Side-chain preferences of an antibody Fv against a STAS/SEC14 domain

An arginine, set on a helix between a cluster of glutamates and a leucine, was the most distinctive residue of the site examined here. The target was a STAS/SEC14 domain-containing protein from Cytophagales, and the binder was an antibody Fv. Nothing was assayed, and all structures and effects on binding were a model's predictions.

The target sequence was: MPHTLINSFGKPYLITEWDEANQWLYNRWMGLLSTENVIQGAVEGLNLMQQTGATAILNDNREVTGSWNQANEYLAQEWMPRAVALGLRRFAHVLAPGIFAQMSAEQLHVHVGSQFEMQLFNDLDTARQWLQAARLATSA

The starting Fv was: VH: QVQLVQSGAEVKKPGASVKVSCKAFGYTSTKLGLHWVRQAPGQGLEWVGWIIPGVNVINYAQKFQGRVTMTRDTSISTAYMELSRLRSDDTAVYYCARPDGREKHKEIWGQGTMVTVSS VL: DIQMTQSPSSVSASVGDRVTIACRASESGVKLVNWYQQRPGKAPQLLIYAVSNLASGVPSRFSGSGSGTDFTLTINSLQPEDFATYYCQQDLSFPYTFGGGTKLEIK

Predicted complex (target, then binder):
Amino acid sequence: MPHTLINSFGKPYLITEWDEANQWLYNRWMGLLSTENVIQGAVEGLNLMQQTGATAILNDNREVTGSWNQANEYLAQEWMPRAVALGLRRFAHVLAPGIFAQMSAEQLHVHVGSQFEMQLFNDLDTARQWLQAARLATSA
Amino acid sequence: QVQLVQSGAEVKKPGASVKVSCKAFGYTSTKLGLHWVRQAPGQGLEWVGWIIPGVNVINYAQKFQGRVTMTRDTSISTAYMELSRLRSDDTAVYYCARPDGREKHKEIWGQGTMVTVSS
Amino acid sequence: DIQMTQSPSSVSASVGDRVTIACRASESGVKLVNWYQQRPGKAPQLLIYAVSNLASGVPSRFSGSGSGTDFTLTINSLQPEDFATYYCQQDLSFPYTFGGGTKLEIK
């Protein structure tokens, strides 16, 4: 079942669900995200990783506007260590069209280092193909 | 490298309020969580809540909802926990704690603040 | 809320002994379980994070293990500085919760 997070204006900003067929969490973010929105969504993502055993995330920012760079310190310092401990191996990020959201994703990518594999994509299909190929390589 | 220094011990009567401060020294980030944890004399640890000082992200344990307020003043690197309508069973040492921020899996704790509620 | 239940409430042991402390979660699949050491009059200190990982600077005589609902802290070859109170904690979901503590005393 998809989980929907709603901002203080009553609008959805994250729909997140377990893709059982592909064995990844699918995060669809939308709109202008406050730092609070990103952090709450990241916390929900940890809960879902725990519940599903997911080792891969497909993070879809195609409907995101504006910068979310202010959340990157939390993501780097608190979210990433927990996600790694829960088994995160691969994070596919589908870029928003705007430069400020793209810069936010690039800054997040810098923080990953060697903790897990993160790749940036311009479209969803390429991101899905990358995760699918990686899954087959590790599921022997 | 980060140090957390808390305000001094307080003695309060039932029904009063107390406001405990937690001042950060050294490298301090306003984008990481600051936790408040209490410990009644001779008892275990109890999580009170969490605030990210630079943004409006706050969570309180349900048992404290309505009586606790966590605030901050970033200009002096200080966070506050206020607990109202005090009861004798609120007598405890109150700690603030946060991630180090420069080293992963390292936590910095304040020295604790003893709050005594007695008539 | 996820409840964390520790046992025993106290243990008497001698320097050099091996001690095991148990912690049980009220829900299955809690994978973010930490262990803290608290010496008398001091703030707690992180020993183990995410079930089995040693925090920075923690001696290798400490180890953590567990899965499902059952988690353990093991101290091999106790040293005089190890006589303290130990707490398990889950930091998976709010509210974060601690076990009731296990006081480790010198025999």
């Amino acid at each position: 079942m998809p989980h929907t997070l709603i901002n203080s204006f009553g609008k959805p900003y994250l729909i997140t669900e377990w893709d059982e067929a592909n064995q990844w969490l699918y995060n669809r973010w939308m709109g202008l995200l406050s730092t609070e929105n990103v952090i709450q969504g990241a916390v929900e993502g940890l809960n879902l990783m725990q519940q599903t055993g997911a080792t891969a995330i497909l993070n879809d920012n195609r409907e995101v506007t504006g910068s979310w760079n202010q959340a990157n310190e939390y993501l780097a310092q608190e979210w990433m260590p927990r996600a790694v401990a829960l088994g995160l191996r691969r994070f596919a990020h589908v870029l928003a069209p705007g430069i400020f959201a793209q810069m936010s994703a690039e800054q997040l990518h810098v923080h990953v280092g060697s903790q897990f594999e993160m790749q940036l994509f311009n479209d969803l299909d390429t991101a899905r193909q990358w995760l699918q190929a990686a899954r087959l390589a590790t599921s022997a | 490298q980060v140090q957390l220094v808390q305000s001094g011990a307080e003695v309060k009567k039932p029904g009063a309020s107390v406001k405990v401060s937690c001042k950060a020294f050294g490298y301090t980030s306003t984008k990481l969580g600051l936790h408040w944890v209490r410990q009644a004399p001779g008892q275990g640890l109890e999580w009170v809540g969490w605030i990210i000082p630079g943004v409006n992200v706050i969570n309180y344990a349900q048992k404290f909802q309505g009586r606790v307020t966590m605030t901050r003043d970033t200009s002096i690197s200080t966070a506050y926990m206020e607990l109202s309508r005090l009861r004798s069973d609120d007598t405890a040492v109150y700690y603030c704690a946060r991630p180090d921020g420069r080293e992963k899996h390292k936590e910095i704790w304040g020295q604790g603040t003893m709050v005594t509620v007695s008539s | 809320d996820i409840q964390m239940t520790q046992s025993p409430s106290s243990v008497s042991a001698s320097v050099g002994d091996r001690v095991t402390i148990a912690c049980r979660a009220s829900e299955s699949g809690v994978k973010l379980v930490n262990w803290y050491q608290q010496r008398p009059g001091k703030a707690p200190q992180l020993l183990i994070y995410a079930v089995s990982n040693l925090a920075s600077g923690v001696p290798s005589r400490f180890s953590g293990s567990g899965s499902g609902t059952d988690f353990t802290l093991t101290i091999n070859s106790l040293q005089p500085e190890d006589f303290a109170t130990y707490y398990c904690q889950q930091d998976l979901s709010f509210p974060y919760t601690f076990g009731g503590g296990t006081k480790l005393e010198i025999k």

Numbering ran sequentially along each chain, without an antibody scheme. Binder residues are marked VH or VL, and unmarked residues belong to the target. Each trial was compared with the parent sequence, the best design up to that point. Initially, the first VH loop lay against Gln70, Glu73, Gln77 and Glu78, the second covered Thr35, Glu36, Ile39 and Tyr74, and VL met Gln50, Arg82 and Leu86.

Trial 1 combined VH P99D with VL L32V. The proline had rested against Glu78, and the leucine against Arg82 and Leu86. Predicted affinity decreased sharply. The variant could not be placed reliably on the target. An aspartate may have repelled Glu78, and valine may have been too short, but the two effects were not separated.

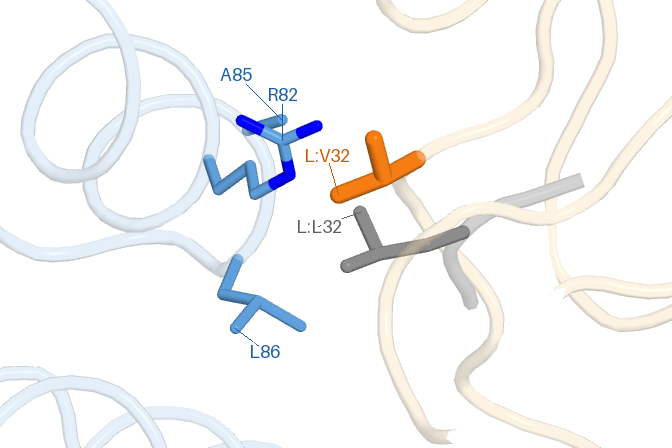
VL L32V beside Arg82, Ala85 and Leu86, with the old side chain gray, the new one orange and target residues blue. Here and below, any dashes link polar atoms that lie close in one sampled model; the description keeps to bonds found in a majority of the models.

Trial 2 made the swap VH K106G at a lysine with no lasting target contact. The variant scored level with the parent sequence, which was kept. Glycine made no lasting contact either, suggesting that this side chain mattered little, although VL Lys31 lost its contact with Leu86.

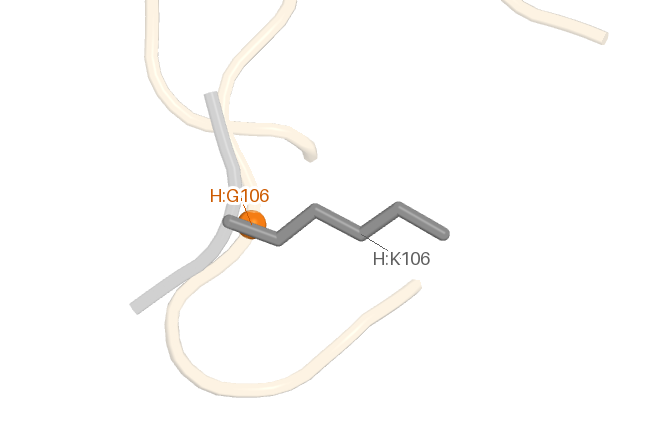
VH K106G, with no target residue near enough to draw.

Trial 3 introduced VL G29L, L32D and D91Y. The glycine backbone had hydrogen-bonded to Gln50, the leucine had covered Arg82 and Leu86, and the aspartate had formed a salt bridge with Arg82. This was a far poorer predicted binder, and its position on the target was uncertain. Removing the charge pair while placing a carboxylate by hydrophobic Leu86 was a plausible cause, though no single swap could be blamed.

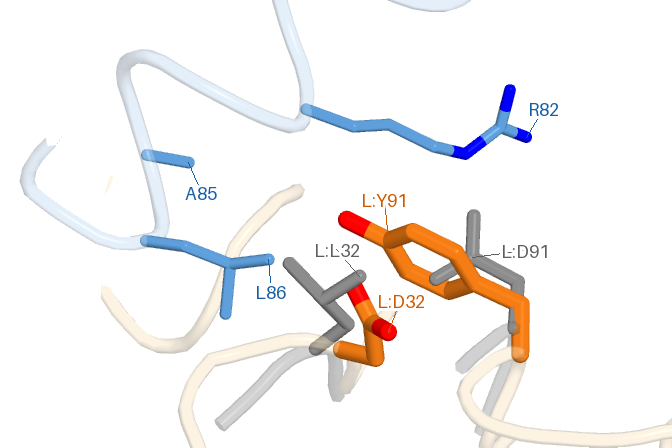
VL L32D and D91Y near Arg82, Ala85 and Leu86, with the variant laid onto the earlier pose.

Trial 4 brought together VL A50M, D91E and F94P. The alanine had grazed Ala85, the aspartate had paired with Arg82, and the phenylalanine had no persistent partner. Predicted affinity increased, and all three swaps entered the parent sequence. VL Glu91 kept the salt bridge and added a backbone hydrogen bond with Arg82, while the methionine and proline made no steady contact. The longer acid may have met the arginine more comfortably, but packing also changed elsewhere, and the gain belonged to the set.

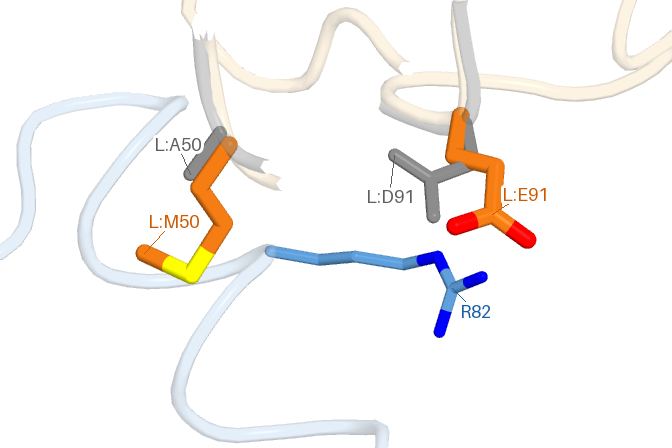
VL D91E and A50M with Arg82, the old binder laid onto the new pose.

In trial 5, VL V30L replaced a valine that had no regular contact with the target. The swap was predicted to weaken binding and was dropped. Leucine only brushed Gln50, and the Fv shifted, separating VH Trp50 from Val43 and VL Leu32 from Ala85 while forming other contacts. In this background, the larger side chain apparently found little to rest on.

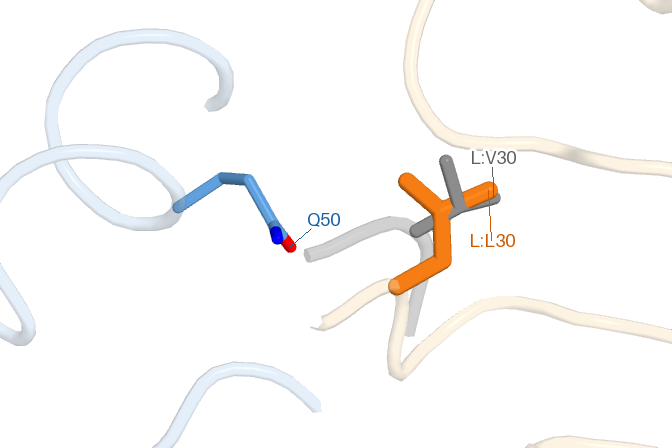
VL V30L beside Gln50, with the old binder laid onto the new pose.

Trial 6 paired VH G33S with VL M50A. The glycine had bonded to Glu78 through its backbone, and the methionine had lacked a stable partner. The variant scored above the parent sequence and replaced it. Serine kept the backbone bond and added another hydrogen bond to Glu78, while the restored alanine grazed Ala85. The pose shifted, and VH Lys31 gained a hydrogen bond to Gln70. A small hydroxyl donor suits a carboxylate and probably helped, although its effect was not isolated.

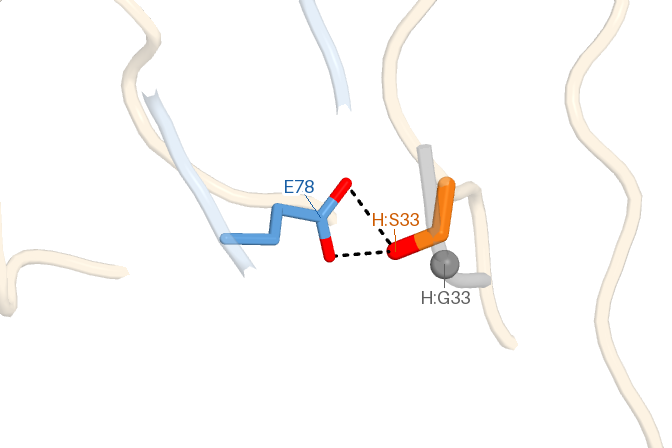
VH G33S beside Glu78.

Trial 7 comprised VH K31Y, VH G54F and VL G29R. The lysine had bonded to Gln70 and lain against Glu73, VH Gly54 had no steady contact, and the VL Gly29 backbone had bonded to Gln50. Together the swaps were predicted to weaken binding greatly. Tyrosine still bonded to Gln70 but exchanged Glu73 for Thr35, phenylalanine found no partner, and arginine scarcely reached Gln50. VL Leu92 also left Leu46 and Asn47. Losing a positive charge near Glu73 and loosening the contacts around Gln50 may both have contributed.

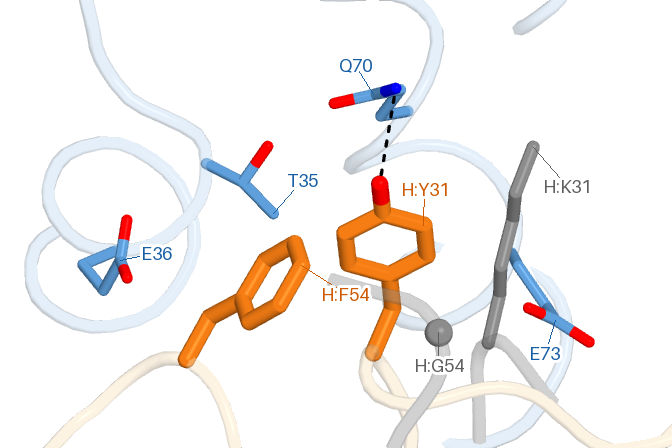
VH K31Y and G54F with Thr35, Glu36, Gln70 and Glu73.

Trial 8 applied VL V30L to the current parent sequence, in which the valine lightly touched Gln50. The result was a better predicted binder and was carried forward. Leucine now packed against Gln50 without disturbing other contacts. The contrast with trial 5 suggested that the intervening swaps had positioned the Fv so that the extra length became useful.

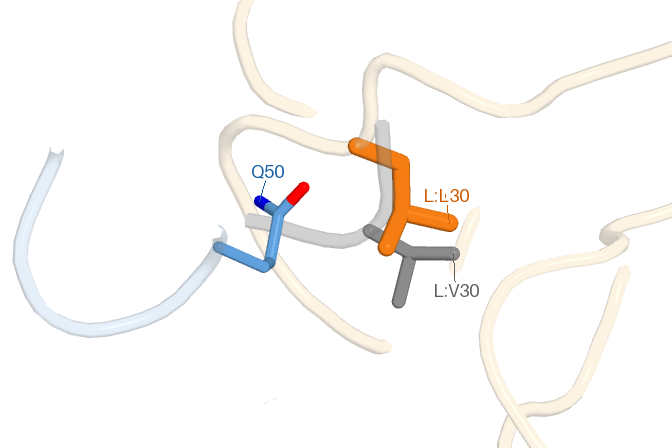
VL V30L beside Gln50.

Trial 9 tested VH S33H at the serine that bonded to Glu78. Predicted affinity was essentially unchanged, and serine stayed. Histidine bonded to and packed against both Glu73 and Glu78, but the Fv moved, breaking the bonds from VH Ser29 to Glu73 and VH Lys31 to Gln70. Gains and losses appeared to cancel.

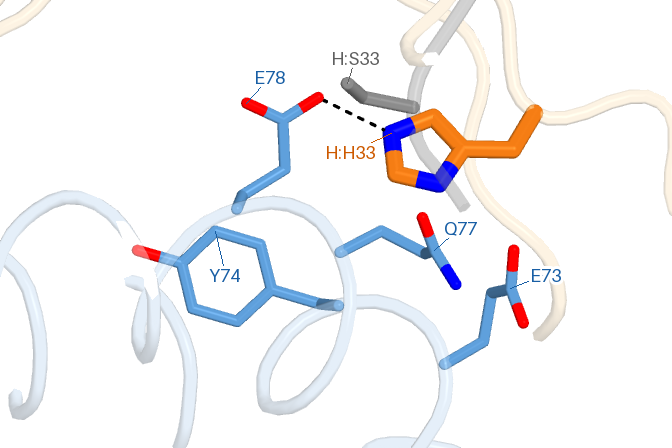
VH S33H among Glu73, Tyr74, Gln77 and Glu78, with the old binder laid onto the new pose.

In trial 10, VL G29K altered the glycine whose backbone bonded to Gln50. The variant scored about the same as the parent sequence and was not adopted. Lysine preserved that bond, consistent with a contact that depended on the main chain and gained nothing from the added side chain.

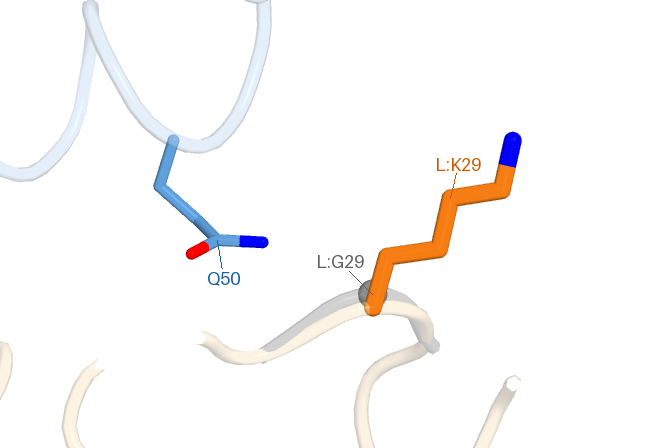
VL G29K beside Gln50.

Trial 11 joined VL L30D to VL S93N. The leucine had packed against Gln50, and the serine had skimmed Asn47. The pair scored far below the parent sequence. Aspartate kept only a marginal contact with Gln50, asparagine skimmed Asn47 as before, and VH Val57 lost Ile39. Trading the leucine's packing for a short, charged group seemed the likelier cause, though neither swap was tested alone.

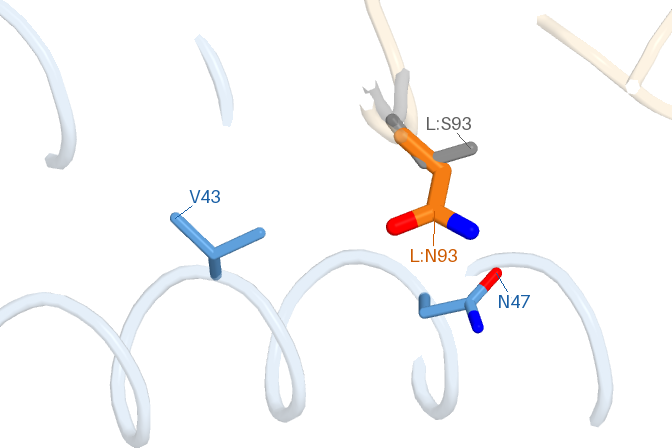
VL S93N near Val43 and Asn47.

Trial 12 made the swap VL L92V, where leucine had spanned Leu46, Asn47 and Gln50. Predicted affinity decreased. Valine retained only Gln50, presumably because it was too short to cover the same stretch of helix, and a new contact between VH His105 and Pro81 did not compensate.

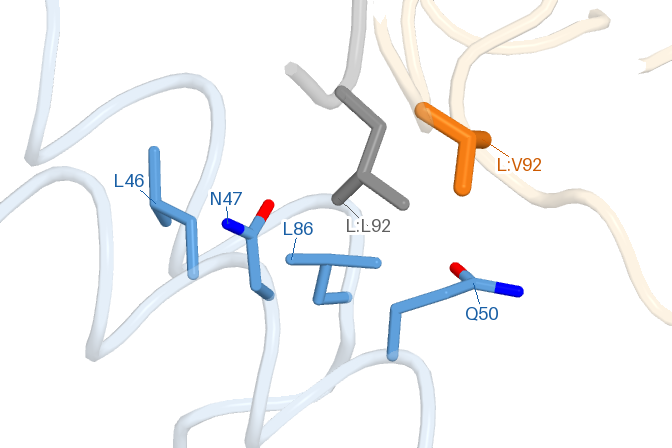
VL L92V with Leu46, Asn47, Gln50 and Leu86.

Trial 13 combined VH G101D with VL L32I. The glycine had just reached Gln77, and the leucine had lain on Arg82 and Leu86. The variant was a poorer predicted binder. Isoleucine kept both partners, whereas aspartate sat close to the negatively charged Glu73. Repulsion was the simplest explanation, although a cost from isoleucine's different branching remained possible.

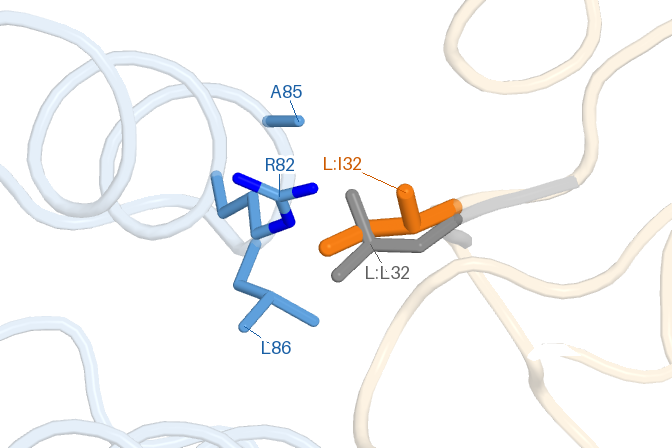
VL L32I beside Arg82, Ala85 and Leu86.

Trial 14 introduced VL L92Y at the leucine contacting Leu46, Asn47 and Gln50. This swap was predicted to weaken binding. Tyrosine packed only against Gln50, and the VL Gly29 backbone bond to that residue disappeared. Since smaller and larger replacements had lost the same partners, leucine's shape seemed to matter more than bulk.

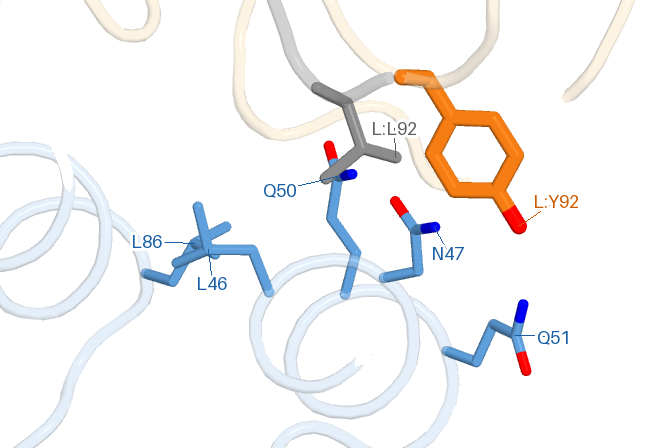
VL L92Y with Leu46, Asn47, Gln50, Gln51 and Leu86.

Trial 15 carried VH L32I, VH V57L and VL G29K. The leucine had contacted Glu73, Gln77 and Glu78, the valine had covered Thr35, Glu36 and Ile39, and the glycine had bonded to Gln50. The combination scored below the parent sequence. Isoleucine and lysine preserved the earlier contacts, while VH Leu57 exchanged Thr35 for Gln40. The lysine had been neutral alone, which pointed toward the VH swaps, but the contacts did not clearly explain the decrease.

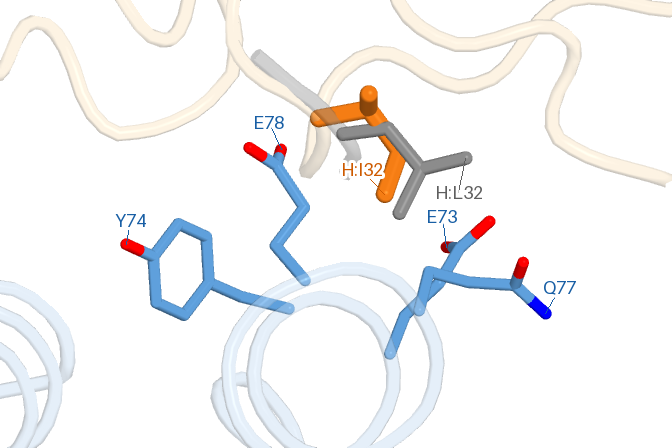
VH L32I among Glu73, Tyr74, Gln77 and Glu78.

Trial 16 paired VH P99R with VL L32E, replacing the proline against Glu78 and the leucine against Arg82 and Leu86. Predicted affinity decreased steeply. In a shifted pose, the new arginine had no stable partner and the new glutamate rested on Ala85. Neither formed the salt bridge that nearby target charges might have allowed, suggesting that nonpolar packing was more valuable at one or both positions.

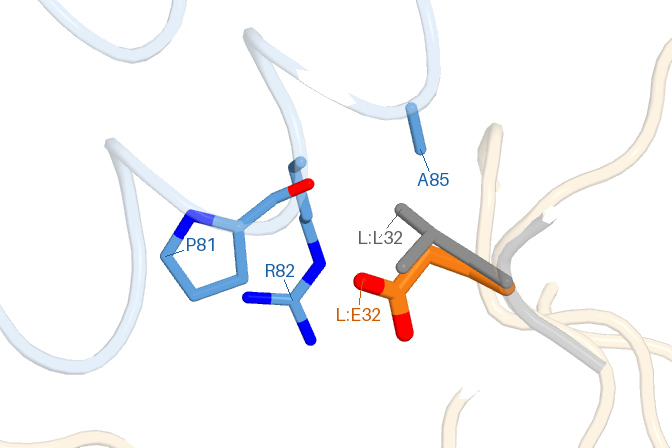
VL L32E near Pro81, Arg82 and Ala85, with the old binder laid onto the new pose.

The best design overall was that of trial 8, which differed from the start by VH G33S and VL V30L, D91E and F94P. It was a far better predicted binder than the starting Fv, and its interface was modelled with confidence.

Its sequence was: VH: QVQLVQSGAEVKKPGASVKVSCKAFGYTSTKLSLHWVRQAPGQGLEWVGWIIPGVNVINYAQKFQGRVTMTRDTSISTAYMELSRLRSDDTAVYYCARPDGREKHKEIWGQGTMVTVSS VL: DIQMTQSPSSVSASVGDRVTIACRASESGLKLVNWYQQRPGKAPQLLIYAVSNLASGVPSRFSGSGSGTDFTLTINSLQPEDFATYYCQQELSPPYTFGGGTKLEIK

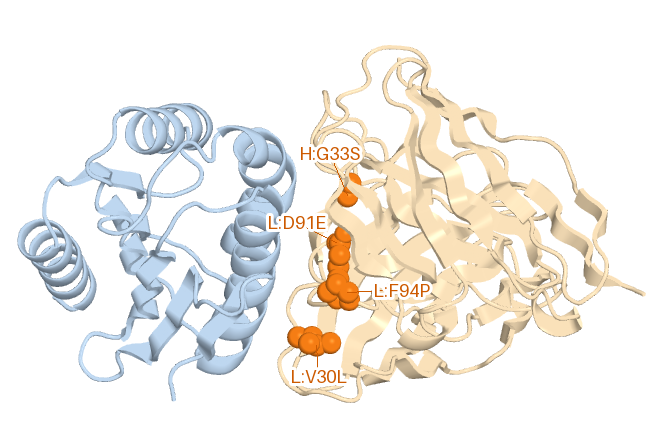
The whole final complex, with the target pale blue, the binder pale orange and side chains that differ from the start as orange spheres.

On the VL side, the predictions favored an acid at position 91 to pair with Arg82, with glutamate in the best design. Around it they favored leucines: VL Leu32 on Arg82 and Leu86, VL Leu92 across Leu46, Asn47 and Gln50, and VL Leu30 on Gln50, the last only once VH Ser33 and VL Ala50 were in place. VL position 29 contributed through its backbone and accepted glycine or lysine. On the VH side, the favored designs offered Glu78 a hydrogen-bond donor at position 33, either serine or histidine. They kept VH Lys31, Leu32 and Pro99 against the acidic helix, and hydrophobic VH Trp50, Ile52, Val55 and Val57 over the patch around Thr35 and Ile39.

The predictions disfavored valine or tyrosine at VL position 92. With less certainty, because the swaps came in groups, they also disfavored acids near Glu73 and Glu78 and charged residues in place of VL Leu30, VL Leu32 or VH Pro99, even where the target offered an opposite charge nearby.